Biochemist: What surface does this minibinder cover on its target, a group-specific protein from Bacillales?

Target: MPNLSDYAPLLTRFNSILRQPTDLLIEDDPTNPENTVIKITFYFISGFYGETRLRVREWYDKNDNKIQYRYSWEKNCKKPGHISAWENEHHKVPHSVESAPHHHHHIPGEREKLQSNWTIRDLESVLTIVEEFIVSNKEYNSKLL

Starting binder: MTEEEILNLINAPGVYDVEVILQEVPSPDGGEPRYFIWIIIRFLRPSDDDDGPVPGIRVIVIPVTAEEIRR

Modelled complex:
């Protein structure tokens, strides 16, 4: 099980872009109780898309290895709009990417379209990207990474 | 998250422990520290199998000002 102290530096580092309390849930996976599931939602101050959020899911095995992740950056509205997502979850879609199972969905509004993800596989990296676009007030573009 | 939402989490079925921690983070330049309240909620949820209830932890982290702490 990941230690809560591992998240404190992230919350401190990125506090300036957060607009409300962070909600973090840690529980055993009900279908595989040797695994731990971590669910976090970060709520951000206004940027190019207005207020947005990052929904985080991470899975750890009994040896504390991260075996699965999903980071979903979304517009914070009644009908949430996809901005980007980074994950290693297997999809049924017929078109894998070269980095499979690691991929990201970088086209706002077209979350079913996949691209390779070789480098952006942890929460700190994703938060760094989100921070850069919020602070610069720019539309998300994966080519600027 | 509102105060009402936090109270609902603390009072939810299966909650058996609530811990509140104040974290002080010093400023690297010697300025005003930053403060966070951690609300750590430990709970048990039902399981369909014979293994019994499954433990979980919910954490709410609230940034606060020095003035709010003195209240």
């Amino acid at each position: 099980m990941p230690n809560l102290s591992d998240y404190a530096p992230l919350l401190t580092r990125f506090n300036s872009i957060l607009r409300q309390p962070t909600d973090l849930l840690i529980e055993d996976d009900p279908t595989n109780p040797e695994n731990t599931v971590i669910k976090i939602t970060f709520y951000f101050i206004s940027g190019f898309y207005g207020e947005t959020r990052l929904r985080v899911r991470e899975w750890y095995d009994k040896n504390d290895n991260k075996i699965q992740y999903r980071y979903s950056w979304e517009k914070n509205c009644k009908k949430p709009g996809h901005i980007s997502a980074w994950e290693n979850e297997h999809h049924k879609v017929p078109h894998s990417v070269e980095s499979a199972p690691h991929h990201h969905h970088h086209i706002p509004g077209e979350r079913e379209k996949l691209q390779s993800n070789w480098t952006i596989r942890d929460l700190e990296s994703v938060l760094t990207i989100v921070e850069e676009f919020i602070v610069s007030n720019k539309e998300y573009n994966s080519k600027l990474l | 998250m509102t105060e009402e939402e936090i109270l609902n989490l603390i009072n939810a079925p299966g909650v058996y422990d609530v811990e509140v921690i104040l974290q002080e983070v010093p400023s690297p330049d010697g300025g005003e520290p930053r403060y966070f309240i951690w609300i750590i909620i430990r709970f048990l949820r039902p399981s369909d199998d014979d293994d019994g209830p499954v433990p979980g932890i919910r954490v709410i982290v609230i940034p606060v000002t020095a003035e709010e702490i003195r209240r």

Structural biologist: It covers a helical face bearing Leu4, Ala8, Leu11, Thr12 and Asn15, and a neighboring strand that includes Thr22 to Leu25. The binder's third strand pairs with that strand, while its second lies against the helical face. All structures and outcomes here are computed, not measured.

Biochemist: Each trial alters the parent, the best binder so far. What do Met1Trp, Phe36Asn and Arg45Leu do?

Structural biologist: Predicted affinity holds steady. The binder repositions, with Trp1 meeting the target's Gln20 and Pro21 instead of Asp23. Asn36 largely gives up the target's Thr12 and Asn15, and Leu45 trades a salt bridge to its Glu27 for contact with Leu25. Gains may offset losses, and the parent stays.

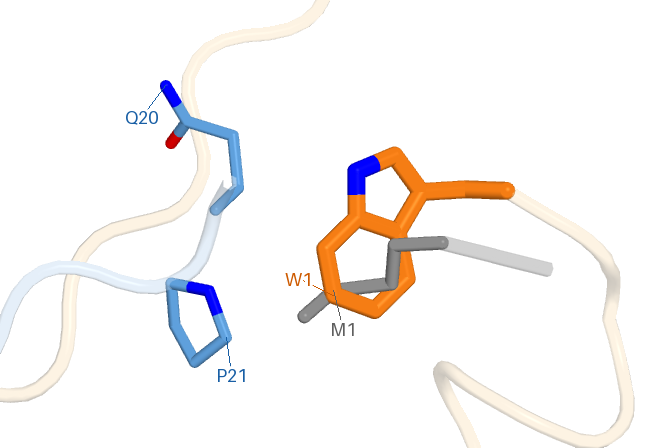
Met1Trp near target Gln20 and Pro21, with the old binder overlaid on the new pose, the old side chain gray, the new orange and target residues blue. These views use one predicted model apiece and draw its polar contacts as dashes; a bond that most other predictions lack is treated as absent in the text.

Biochemist: And Pro55Arg, Arg58Phe and Ile60Val, in the third strand?

Structural biologist: The predicted effect is negative. Phe58 touches the target's Pro21 and Asp23 but cannot keep arginine's salt bridge to Asp23, a plausible cause. Val60 also leaves that aspartate for Pro21, while position 55 remains peripheral.

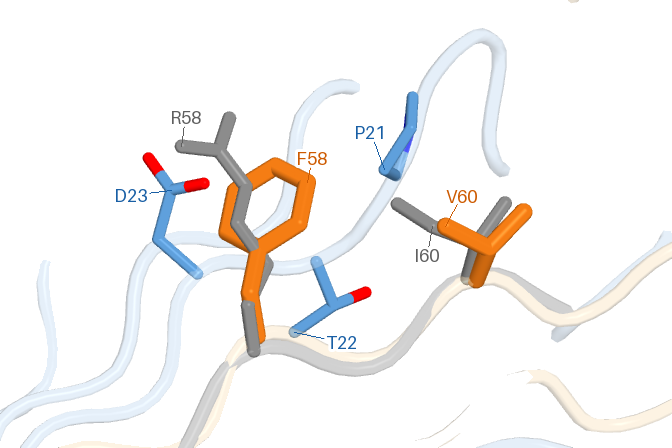
Arg58Phe and Ile60Val near target Pro21, Thr22 and Asp23, with the old binder overlaid on the new pose.

Biochemist: How about Phe36Asp, Ile40Leu and Pro63Val?

Structural biologist: The calculation shows no preference. The binder shifts, and Asp36 only grazes the target's Thr12, which phenylalanine covered. Leu40 preserves the hydrophobic contact with target Leu4, and Val63, like proline, just brushes target Asn15.

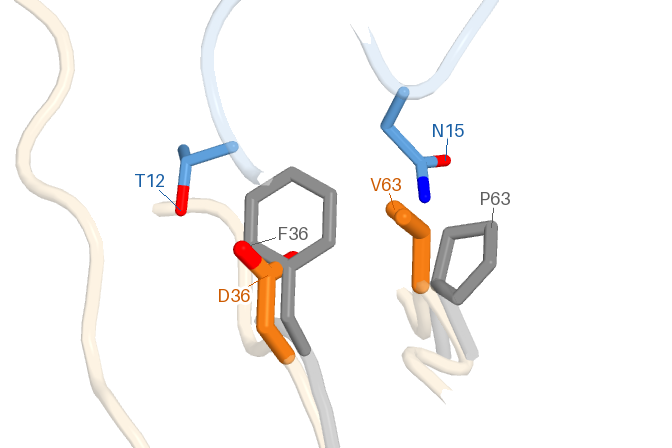
Phe36Asp and Pro63Val near target Thr12 and Asn15, with the old binder overlaid on the new pose.

Biochemist: What comes of Val25Leu and Ile62Val?

Structural biologist: Predicted affinity is essentially unchanged. In the first strand, the longer Leu25 reaches the target's Ala8 instead of Thr12, and Val62 still rests against its Pro21. These modest hydrophobic swaps seem tolerated, but aren't kept.

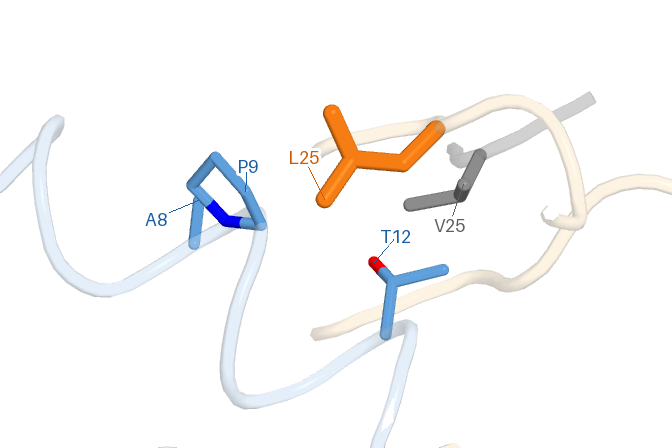
Val25Leu beside target Ala8, Pro9 and Thr12.

Biochemist: And Trp38Tyr, Arg45Lys and Gly56Ala?

Structural biologist: Predicted affinity rises, making this the parent. Tyr38, in the second strand, touches the target's Ala8 and Leu11 more lightly than tryptophan did, while binder Phe36 now reaches Leu11. Lys45 keeps the salt bridge to target Glu27. Ala56 makes little contact, though it might stiffen the third strand. The contacts don't clearly explain the gain.

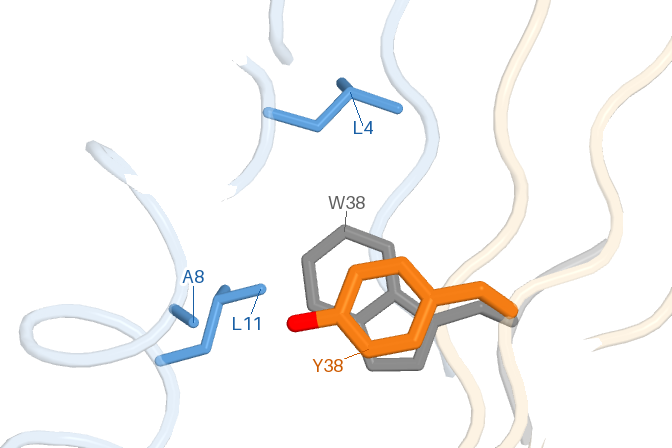
Trp38Tyr beside target Leu4, Ala8 and Leu11.

Biochemist: What happens with Ile57Trp and Val59Met?

Structural biologist: They are disfavored by the calculation. Both keep their backbone hydrogen bonds to the target strand. Met59 touches the target's Leu4 and Leu24 as valine did, and Trp57 adds contact with its Leu24 and Ile26. Nothing obvious is lost, so perhaps compact, beta-branched residues simply suit this strand better.

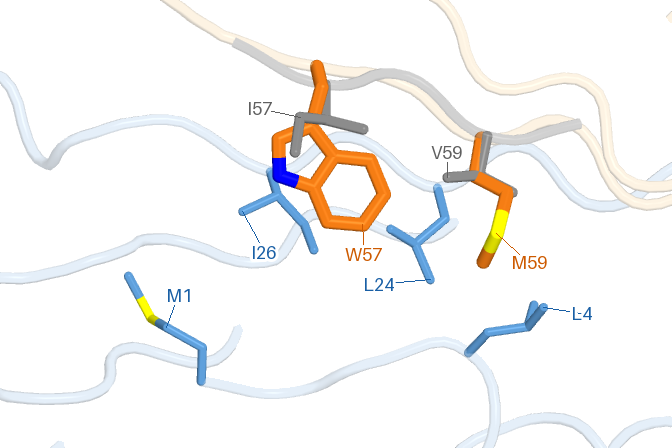
Val59Met and Ile57Trp near target Met1, Leu4, Leu24 and Ile26.

Biochemist: What about Lys45Pro, Arg58Val and Ile60Lys?

Structural biologist: Predicted affinity falls sharply, and the binder can no longer be placed reliably. In the parent, Lys45 and Arg58 form salt bridges with the target's Glu27 and Asp23, and Ile60 lies against Asp23. Proline and valine cannot supply those charges, and proline may also distort the second strand.

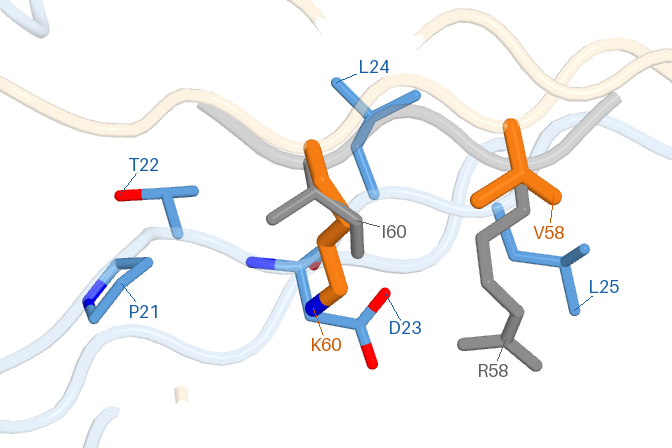
Arg58Val and Ile60Lys near target Pro21 through Leu25, with the variant overlaid on the earlier pose.

Biochemist: How do Arg34Phe and Ala56Val fare?

Structural biologist: The predicted effect is neutral. Phe34, in the second strand, settles against the target's Thr12, and Val56 against its Glu27, where both predecessors made only glancing contact. Extra contact here apparently adds little.

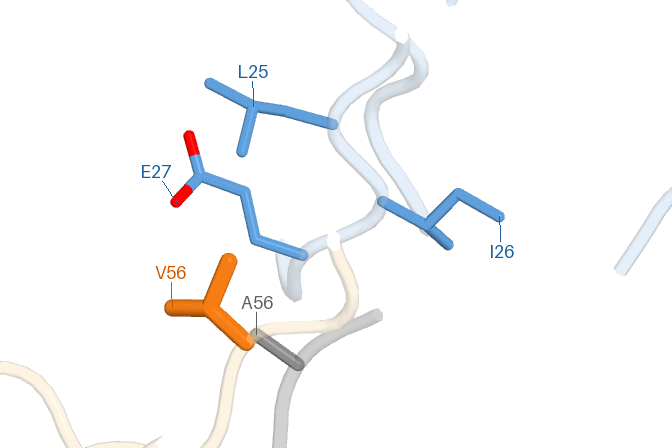
Ala56Val beside target Leu25, Ile26 and Glu27.

Biochemist: And Arg34Lys with Pro63Ala?

Structural biologist: Again, predicted affinity stays level. Lys34 skims the target's Thr12 and Asn15 as arginine did. Ala63, which has the amide hydrogen that proline lacks, gains a backbone hydrogen bond to target Gln20, but the parent stands.

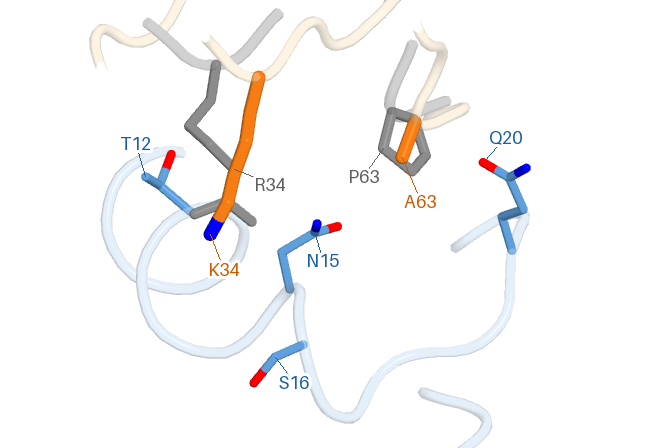
Arg34Lys and Pro63Ala near target Thr12, Asn15, Ser16 and Gln20.

Biochemist: What follows from Glu3Pro and Val54Arg?

Structural biologist: The predicted effect is positive, and both carry forward. Val54 had no persistent contact, whereas Arg54 reaches from the third strand to form a salt bridge with the target's Asp28 and lean on its Pro33. That is the likelier explanation, although Pro3, in the binder's helix and off the interface, could act through the fold.

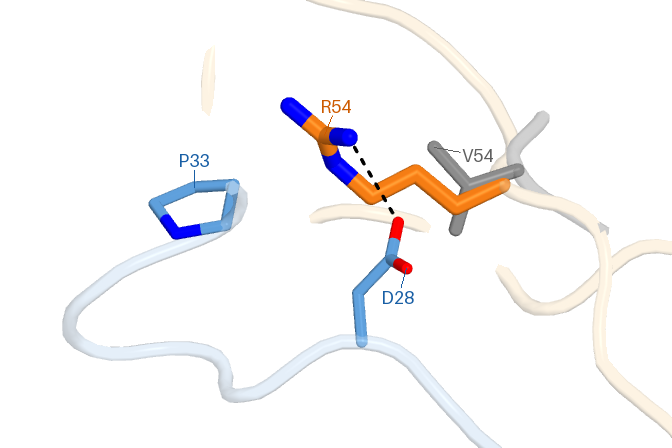
Val54Arg beside target Asp28 and Pro33.

Biochemist: And Arg58Lys, Ile60Thr and Pro63Ala?

Structural biologist: They are neither favored nor disfavored by the calculation. Lys58 loses the salt bridge to the target's Asp23, but Thr60 hydrogen-bonds to that aspartate and touches Pro21, perhaps compensating. Ala63 again bonds through its backbone to target Gln20.

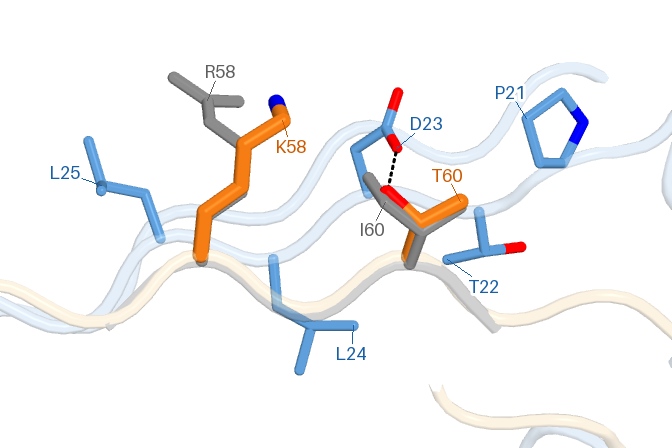
Ile60Thr and Arg58Lys beside target Pro21 through Leu25.

Biochemist: What do Ile57Arg and Val61Thr do?

Structural biologist: Predicted affinity falls steeply. The backbone pairing survives, Arg57 adds contact with the target's Ile26, and Thr61 touches its Leu11 as valine did, so the contacts don't account for it. Placing a charge and a hydroxyl against hydrophobic side chains may cost them favorable contact with water.

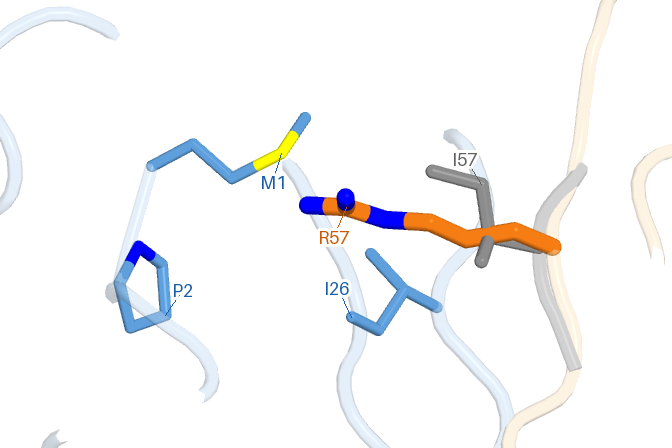
Ile57Arg near target Met1, Pro2 and Ile26.

Biochemist: How about Met1Phe and Arg58Leu?

Structural biologist: The predicted effect is strongly negative. Phe1 touches the target's Asp23 as methionine did, but Leu58 loses the salt bridge, and binder Ile60 loses contact with Asp23 too. Leaving that carboxylate beside nonpolar groups may be costly, which would fit the earlier Phe58 and Val58 trials.

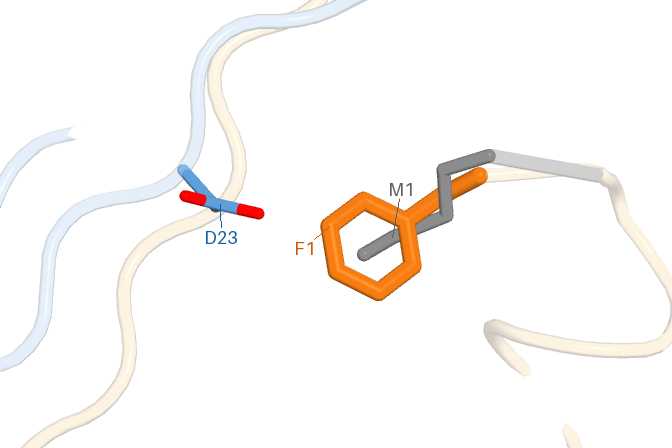
Met1Phe beside target Asp23.

Biochemist: And Met1Arg, Arg34Gln and Ile57Leu?

Structural biologist: Predicted affinity hardly moves. Arg1 adds a salt bridge to the target's Asp23, while Gln34 gives up a hydrogen bond that this parent makes to the backbone of target Thr12. Leu57 keeps the strand pairing and touches target Ile26, suggesting that a similarly sized aliphatic residue is acceptable.

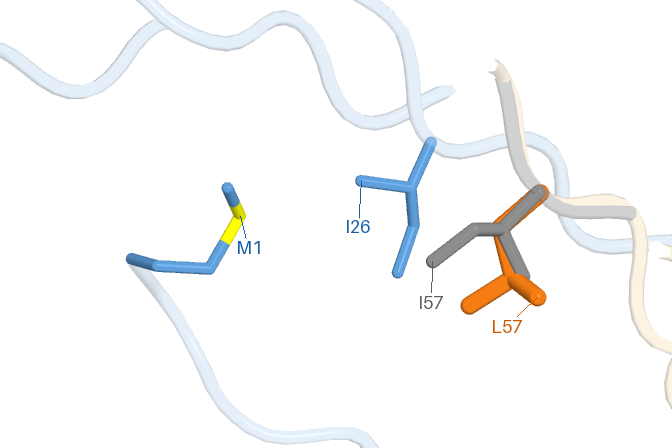
Ile57Leu near target Met1 and Ile26.

Biochemist: What comes of Arg54His, Ile57Phe and Val61His?

Structural biologist: They are heavily disfavored by the calculation. The strand pairing slides, so Phe57 bonds to the target's Leu24 instead of Ile26. His54 loses the salt bridge to target Asp28. His61 hydrogen-bonds to the target's Asn15 and Gln20, but puts a polar ring against Leu11, which may be a poor trade.

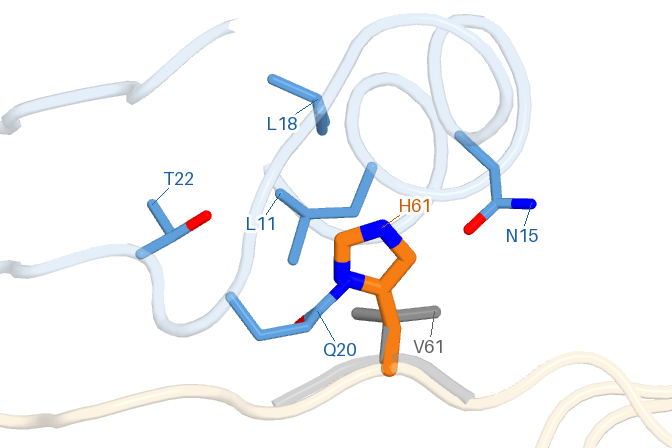
Val61His near target Leu11, Asn15, Leu18, Gln20 and Thr22, with the old binder overlaid on the new pose.

Biochemist: And Ser27Asn with Pro63Arg?

Structural biologist: Predicted affinity rises, and both are kept. Asn27, in a loop, stays off the target, and Arg63 only brushes its Asn15, so direct contacts don't explain it. The binder shifts: Tyr38 hydrogen-bonds to the backbone of target Ala8 and Leu9 meets target Pro21, while Lys45 loses its salt bridge. The previous trial showed these changes too, so the shift alone seems insufficient.

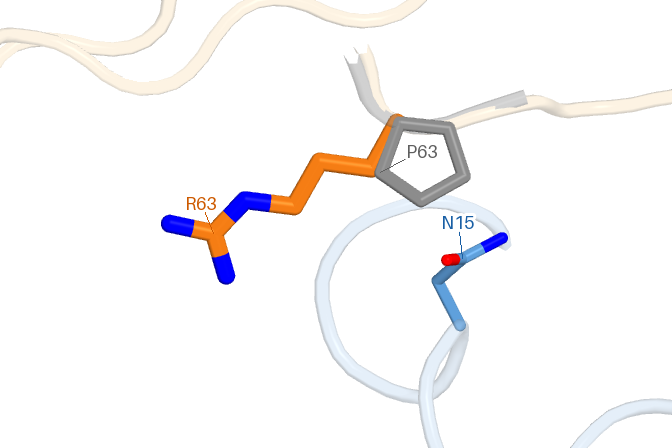
Pro63Arg near target Asn15, with the old binder overlaid on the new pose.

Biochemist: Which design is best overall?

Structural biologist: That one, with a confidently modelled interface and predicted affinity far above the start. It carries Glu3Pro, Ser27Asn, Trp38Tyr, Arg45Lys, Val54Arg, Gly56Ala and Pro63Arg.

Final binder: MTPEEILNLINAPGVYDVEVILQEVPNPDGGEPRYFIYIIIRFLKPSDDDDGPRPAIRVIVIRVTAEEIRR

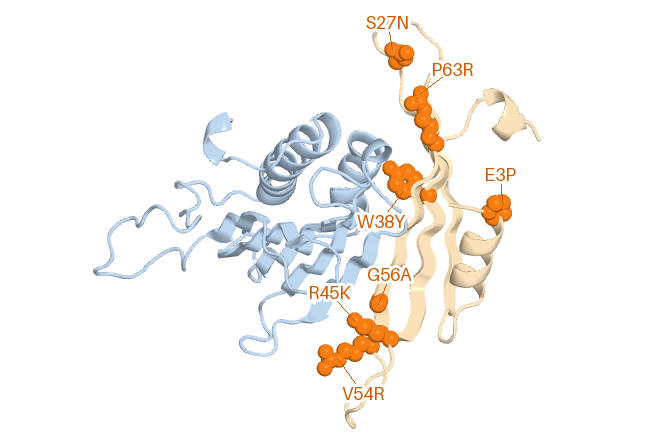
The final complex, with the target pale blue, the binder pale orange and side chains that differ from the start as orange spheres.

Biochemist: So what does this target want from a binder?

Structural biologist: The predictions favor a paired strand with compact aliphatic side chains. In the final model, binder Ile57, Val59 and Val61 bond through their backbones to the target's Leu24, Thr22 and Gln20, respectively, and together cover its Leu4, Leu11 and Leu24. Binder Phe36, Tyr38 and Ile40 cover the helical face, though position 36 tolerated polar replacements.

They also favor arginine at binder position 54, now paired with target Glu27, and a positive charge at 58. Arg58 paired with target Asp23 in earlier poses but finally rests against Pro21, so that particular salt bridge seems dispensable.

Avoid hydrophobic residues at binder position 58, aromatic or charged ones at 57, polar ones at 61 and probably proline at 45. Each appeared only alongside other substitutions, so these preferences are inferences.